The target is an HMA domain-containing protein from Arenimonas: MEYEVNIAGVAADLGAINEALCAADPAAVADLDPFSPVLRVSAAVTTGELLGLLHETGCEVAPHAVRTRPSTCCGGCGG

The starting antibody Fv, with each chain numbered sequentially: VH: EVQLVQSGAEVKKPGSSVKVSCKASGGSLSGYVVSWVRQAPGQGLEWMGGIYPSEGKTNYAQKFQGRVTITADESTSTAYMELSSLRSEDTAVYYCARIDVQQLFVIDSWGQGTLVTVSS VL: NFMLTQPHSVSESPGKTVTISCTRSSGNIGDDWNYWYQQRPGSAPTTVIYRNNNRMSGVPDRFSGSIDSSSNSASLTISGLKTEDEADYYCQSQDISARSNVFGGGTKLTVL

Folding the sequences together gives this model.
Amino acid sequence: MEYEVNIAGVAADLGAINEALCAADPAAVADLDPFSPVLRVSAAVTTGELLGLLHETGCEVAPHAVRTRPSTCCGGCGG
Amino acid sequence: EVQLVQSGAEVKKPGSSVKVSCKASGGSLSGYVVSWVRQAPGQGLEWMGGIYPSEGKTNYAQKFQGRVTITADESTSTAYMELSSLRSEDTAVYYCARIDVQQLFVIDSWGQGTLVTVSS
Amino acid sequence: NFMLTQPHSVSESPGKTVTISCTRSSGNIGDDWNYWYQQRPGSAPTTVIYRNNNRMSGVPDRFSGSIDSSSNSASLTISGLKTEDEADYYCQSQDISARSNVFGGGTKLTVL
């Protein structure tokens, strides 16, 4: 599963988040978009599990802050 | 800790281009954004854009889209900002800044600034 | 897109407390992280406050940052003012939706 999480305005510890994700999915990875406070998550967890794991690390995002990433085809939207 | 050392002052004619360098001494650009901010004489700070060399991604302020090109060479820990079609309004001090993405977008170092003067 | 408005100048006596405001024109101040930079004449800026209320390493604890949703603003507060605090101060926010960075116009602090 691929997720985008808006973490603006909340506490976030990337080390703790990655540790919690790896405990649930050893192949999981989370990193930040380089230009905005959006966490990019690849993990075999449901949205509910992801929110629970983020909460455990102190990252108190609302459910609407989490989006499933579009497929890898971004459709040449520019940049 | 890390020093960002920029290239020297430049005097340019309108219509030309300038390319300013920013070298990270005592550190790396891996995991960092290099951002460019300019300051016209007596004016405030204005964000121009940045590059994340680890993924080869750039982000430009809309005002400069089409005139600014930001590049980086990780092997030399150097970023570059090129501004084309220069006008007198582009006279400014140009700063580079290193943004720590892992610390959630903290600027941990500023370059000393490069004065670019555009005059006929 | 939003703008950040700062007073052009503020002044206060040594030993007193000053607060520099940074008012956001649209959206909510809490939707994006806010930062403060100090710039002395002839020098590059330095980071003072990051992510609303965190002091950069080496910054005295008499500097503090806050946000206030009711006035839609960020604030830099400097207590126990010293003459070396005379500088220009800039607030900055990330604009997530525009994928850009917005600076306030800057505030000149004079310590009289």

All structures and binding outcomes described here are computed predictions, not measurements.

Trial 1 makes heavy-chain Ser28Thr in CDR-H1, where the serine has no stable contact with the target. Computed binding is essentially unchanged, so the starting design remains the baseline. Threonine finds no partner either, which probably explains why its extra methyl group matters little.

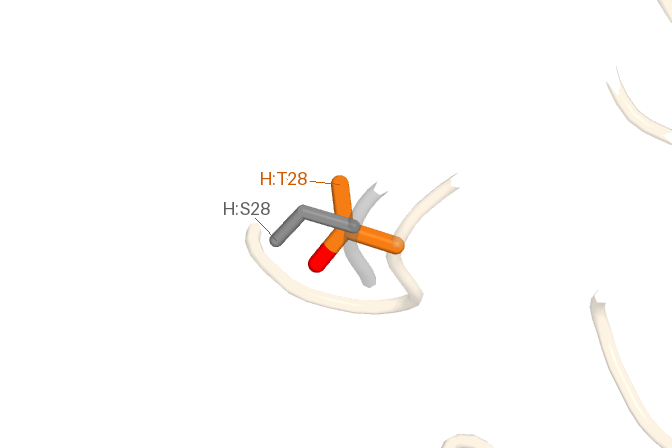
Heavy-chain Ser28Thr, with no target residue near enough to draw; close-ups show old side chains in gray, new ones in orange and target residues in blue. The close-ups each come from a single predicted structure, whose polar contacts are dashed; some don't hold up in repeat predictions, and the text doesn't count them.

Trial 2 tries light-chain Gln94Asn in CDR-L3, shortening a side chain that grazes target Phe35, Ser36 and Pro37. Predicted affinity holds level, and the mutation is not kept. Asparagine rests against target Pro37, apparently to little effect.

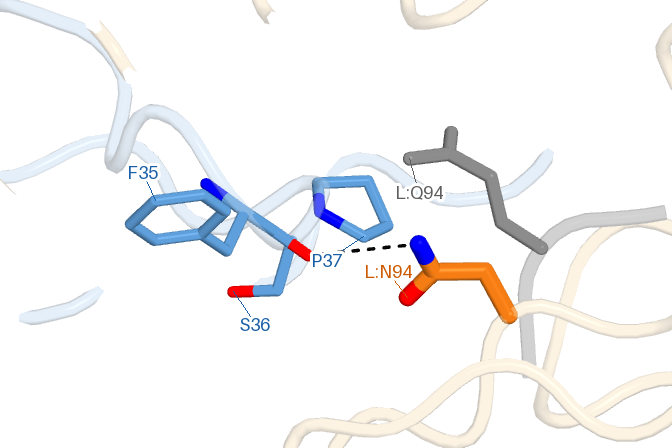
Light-chain Gln94Asn beside target Phe35, Ser36 and Pro37.

Trial 3 combines heavy-chain Val33Ile/Gln102His. Val33 in CDR-H1 lies against target Pro34 and Phe35, while Gln102 in CDR-H3 just reaches target Leu14. Computed binding goes down sharply, and both are dropped. The complex cannot be modelled with confidence, so contacts offer no explanation, and neither mutation can be singled out.

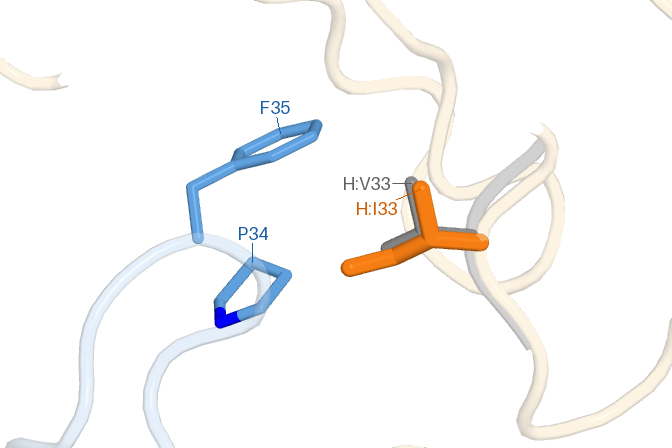
Heavy-chain Val33Ile with target Pro34 and Phe35.

In trial 4, heavy-chain Phe105Val replaces a CDR-H3 ring that lies along the target loop from Pro34 to Pro37. Predicted affinity decreases, so phenylalanine stays. Valine only brushes target Leu32 and is probably too short to cover the loop's nonpolar surface.

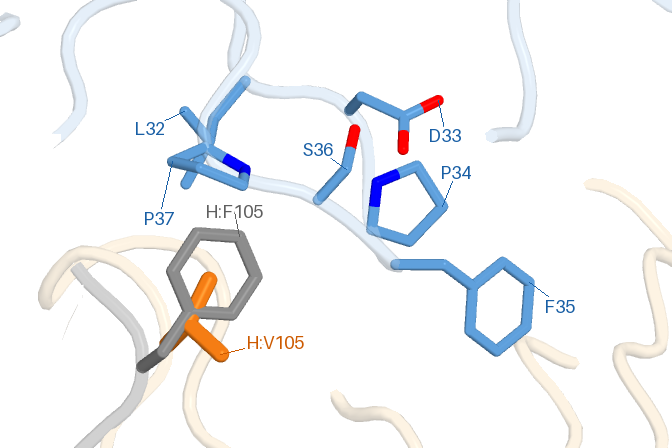
Heavy-chain Phe105Val with target Leu32 through Pro37.

Trial 5 makes light-chain Trp33Pro/Gln94Ser. Trp33 in CDR-L1 covers target Ile7, Ala8, Gly9 and Pro37, and Gln94 skims target Phe35 through Pro37. Computed binding goes down, leaving the baseline in place. Proline retains only target Ala8 and Pro37, and serine has no lasting contact. Losing the broad indole ring is a plausible cause, though the two effects are not separated.

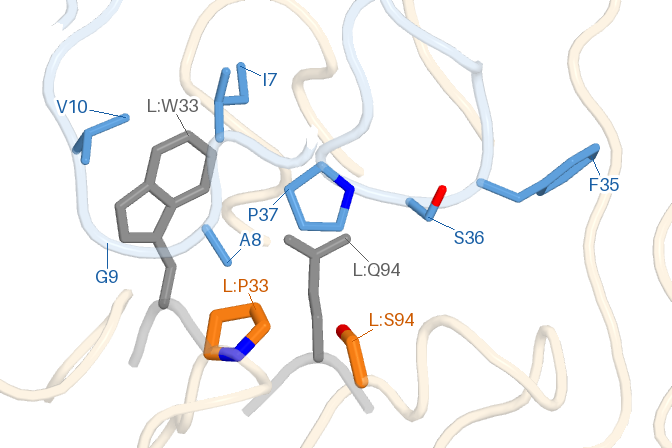
Light-chain Trp33Pro/Gln94Ser with target Ile7 through Val10 and Phe35 through Pro37.

Trial 6 puts heavy-chain Val101Trp into CDR-H3, where valine sits against target Leu32 and Pro34. The result is a decrease in predicted affinity, and valine stays. Tryptophan keeps those partners, adds target Asp33 and hydrogen-bonds to the backbone of Asp33 and Pro34. However, heavy-chain Glu55 loses its salt bridge to target Arg40, along with its unfavorable approach to target Asp31. The bulky ring may shift the binder, costing more than its local contacts repay.

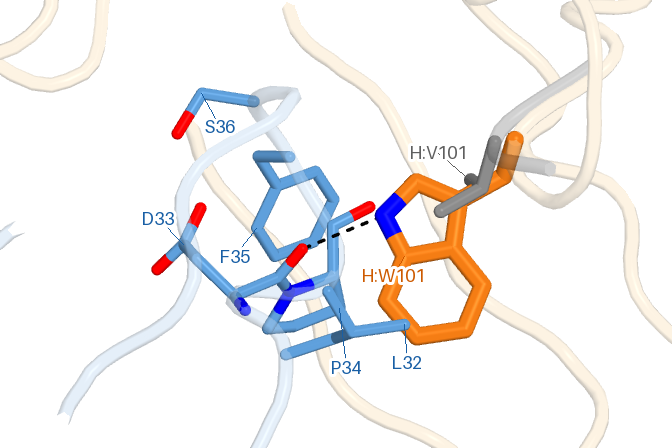
Heavy-chain Val101Trp with target Leu32 through Ser36, the old binder laid onto the new pose.

Trial 7 makes light-chain Asp32Ser in CDR-L1, at a residue in faint contact with target Ala8. Computed binding goes up, and this becomes the baseline. Serine touches Ala8 just as lightly, and the differences lie elsewhere. Light-chain Asp31 gains a backbone hydrogen bond with target Asn6, and light-chain Arg99 meets target Phe35 as heavy-chain Lys57 leaves it. Removing a charge beside Asp31 may let the loop settle more favorably.

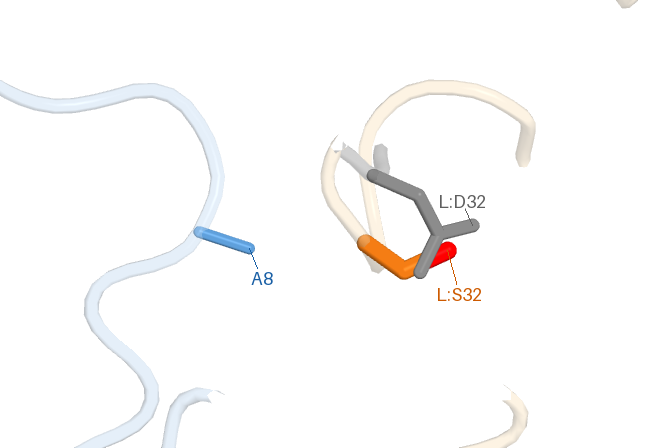
Light-chain Asp32Ser near target Ala8.

Trial 8 introduces light-chain Trp33Tyr/Ile96Gln. In this baseline, Trp33 contacts target Ile7, Ala8 and Pro37, and Ile96 in CDR-L3 also leans on Pro37. Predicted affinity increases, and both mutations are carried forward. Tyrosine hydrogen-bonds to the target backbone at Ile7 and Val10 while covering Ala8 through Val10 and Pro37. Glutamine keeps the Pro37 contact and hydrogen-bonds to target Asn6, although light-chain Asp31 loses its bond there and light-chain Gln94 eases off Pro37. The pair probably helps by satisfying exposed polar groups while preserving nonpolar contact.

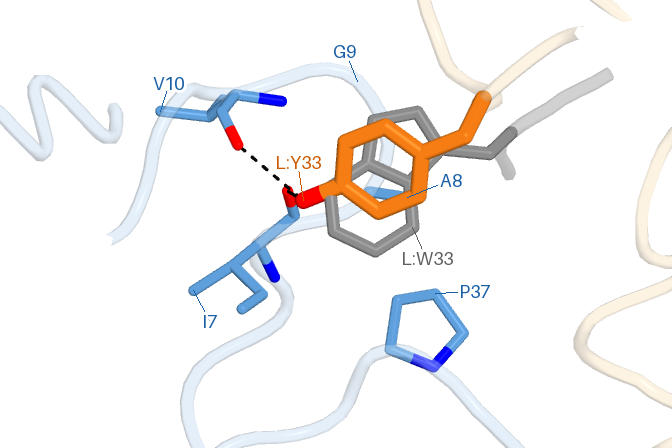
Light-chain Trp33Tyr with target Ile7 through Val10 and Pro37.

Trial 9 makes light-chain Tyr33Trp/Ala98Thr, changing the tyrosine bonded to target Ile7 and Val10 and a CDR-L3 alanine with no consistent contact. Computed binding goes down, so the baseline stands. Tryptophan covers target Ile7 through Gly9 and Pro37 without the backbone hydrogen bonds, and light-chain Arg99 picks up target Ser36. Since threonine stays clear of the target, the missing tyrosine hydroxyl is the likelier cause, although it is not tested alone.

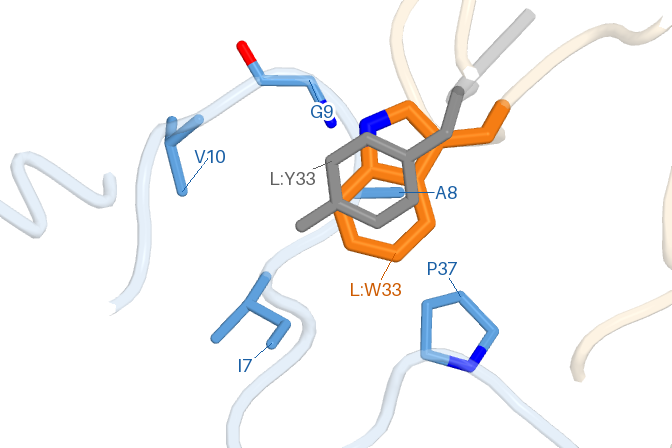
Light-chain Tyr33Trp with target Ile7 through Val10 and Pro37.

Trial 10 pairs heavy-chain Ile51Val/Val101Leu. Ile51 in CDR-H2 grazes target Phe35, and Val101 meets target Leu32 and Pro34. Predicted affinity increases, and both join the baseline. Each new residue keeps its predecessor's partners, while heavy-chain Gln102 settles onto target Leu14 and heavy-chain Val33 loses target Phe35. Leucine may fill the space better than valine without the disruption seen with tryptophan, but the gain belongs to the pair.

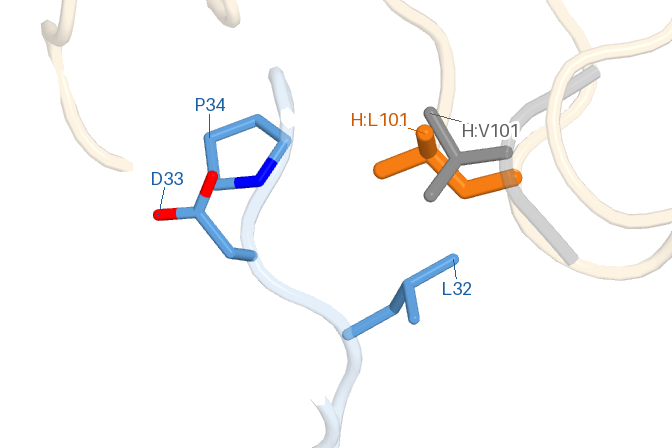
Heavy-chain Val101Leu with target Leu32, Asp33 and Pro34.

Trial 11 combines heavy-chain Lys57Glu with light-chain Gln94Asn. Lys57 in CDR-H2 sits near the similarly positive target Arg40, and Gln94 skims target Phe35 through Pro37. Computed binding goes down, and neither is kept. Glutamate contacts target Phe35 but lies near the negative target Asp33, while asparagine again rests on Pro37. Gln94Asn was neutral on the starting design, so suspicion falls on the charge reversal, which seems to trade one repulsion for another.

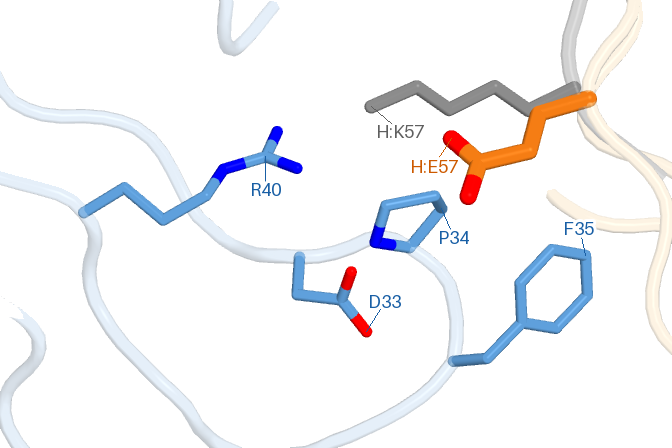
Heavy-chain Lys57Glu with target Asp33, Pro34, Phe35 and Arg40.

Trial 12 makes heavy-chain Phe105Gly and light-chain Tyr33Phe. Phe105 now covers target Leu32 and Phe35 through Pro37, and Tyr33 bonds to the backbone of target Ile7 and Val10. Predicted affinity decreases steeply, and the pair is discarded. Glycine hardly reaches target Leu32. The new phenylalanine contacts target Ile7, Ala8, Leu32 and Pro37 without hydrogen bonds, and neighboring CDR-H3 contacts rearrange. Losing the heavy-chain ring and the light-chain hydroxyl probably both hurt, in line with trials 4 and 9.

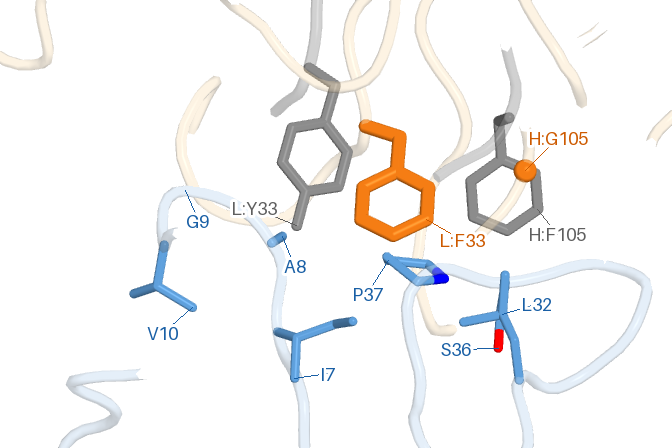
Light-chain Tyr33Phe and heavy-chain Phe105Gly with target Ile7 through Val10, Leu32, Ser36 and Pro37.

In trial 13, light-chain Gln94Tyr enlarges the residue that lightly touches target Phe35 through Pro37. Computed binding goes down, so glutamine stays. Tyrosine presses against that stretch and hydrogen-bonds to the Phe35 backbone. Yet light-chain Arg99 loses its salt bridge to target Asp33, light-chain Tyr33 leaves target Pro37, and heavy-chain Gln102 leaves target Leu14. As in trial 6, a large ring appears to gain contacts at other residues' expense.

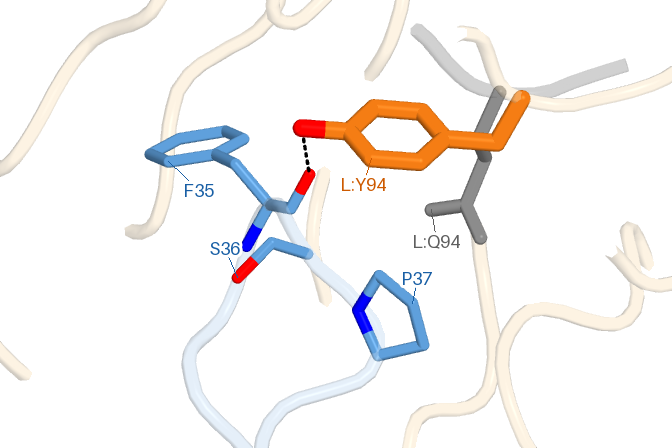
Light-chain Gln94Tyr with target Phe35, Ser36 and Pro37.

Trial 14 joins heavy-chain Thr58Ser in CDR-H2 with light-chain Asp31Leu in CDR-L1. The threonine brushes target Phe35, and the aspartate brushes target Ala8 and Gly9. Predicted affinity stays about the same, and the baseline is retained. Both replacements make the same glancing contacts, suggesting that these edge positions contribute little.

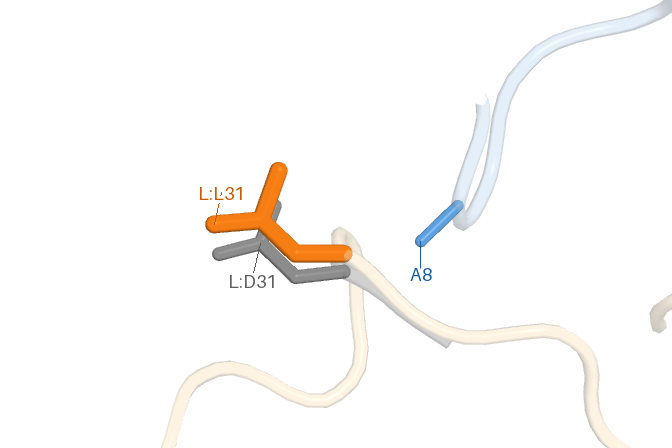
Light-chain Asp31Leu near target Ala8.

Trial 15 makes heavy-chain Leu104Arg in CDR-H3, where leucine nestles against target Ala12 and Leu14. A large decrease in predicted affinity follows, and leucine stays. No reliable pose emerges, so the new contacts are unknown, but a long, charged side chain probably suits this nonpolar patch poorly.

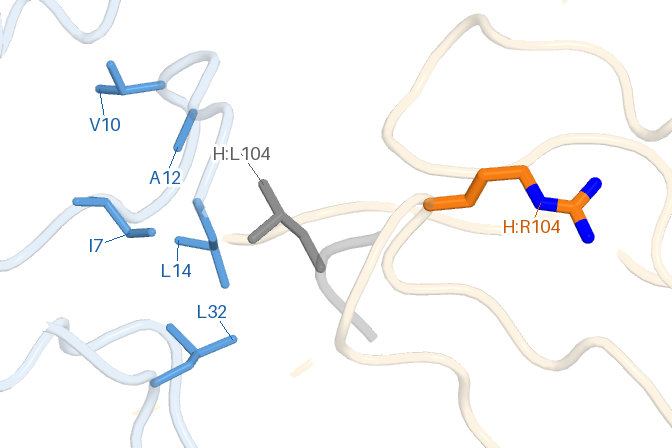
Heavy-chain Leu104Arg laid onto the earlier design's pose, with target Ile7, Val10, Ala12, Leu14 and Leu32.

The best design is the baseline from trial 10, with predicted affinity far above that of the start. It carries heavy-chain Ile51Val/Val101Leu and light-chain Asp32Ser/Trp33Tyr/Ile96Gln, and its interface is modelled with confidence.

Its sequence: VH: EVQLVQSGAEVKKPGSSVKVSCKASGGSLSGYVVSWVRQAPGQGLEWMGGVYPSEGKTNYAQKFQGRVTITADESTSTAYMELSSLRSEDTAVYYCARIDLQQLFVIDSWGQGTLVTVSS VL: NFMLTQPHSVSESPGKTVTISCTRSSGNIGDSYNYWYQQRPGSAPTTVIYRNNNRMSGVPDRFSGSIDSSSNSASLTISGLKTEDEADYYCQSQDQSARSNVFGGGTKLTVL

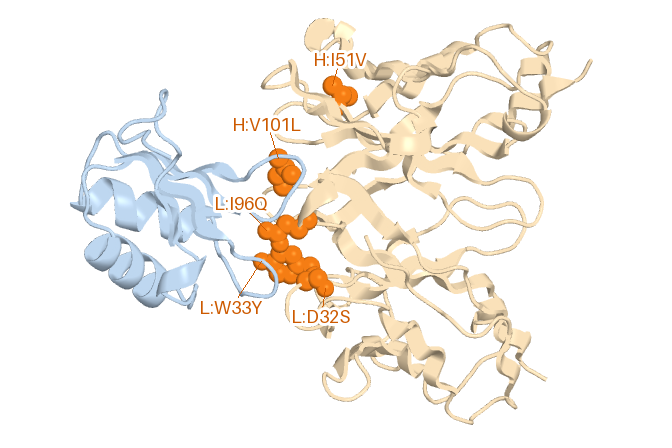
The final complex, with the target in pale blue, the binder in pale orange and side chains that differ from the start as orange spheres.

The predictions favor a binder that covers the target's Leu32 to Pro37 stretch and its Ala12 and Leu14 patch with nonpolar side chains. On the heavy chain, that means an aromatic ring at 105 and medium-sized aliphatic residues at 101 and 104, supported by Val33, Tyr52, Asn59 and Gln102. On the light chain, they favor a ring with a hydroxyl at 33 to reach the target backbone, together with an amide at 96 for target Asn6, and a small, neutral residue at 32. Salt bridges from heavy-chain Glu55 to target Arg40 and from light-chain Arg99 to target Asp33 appear worth preserving.

The predictions argue against shrinking heavy-chain Phe105, placing arginine at heavy-chain 104, or forcing large rings into heavy-chain 101 or light-chain 94. Less directly, they also disfavor removing the light-chain Tyr33 hydroxyl or making heavy-chain 57 acidic.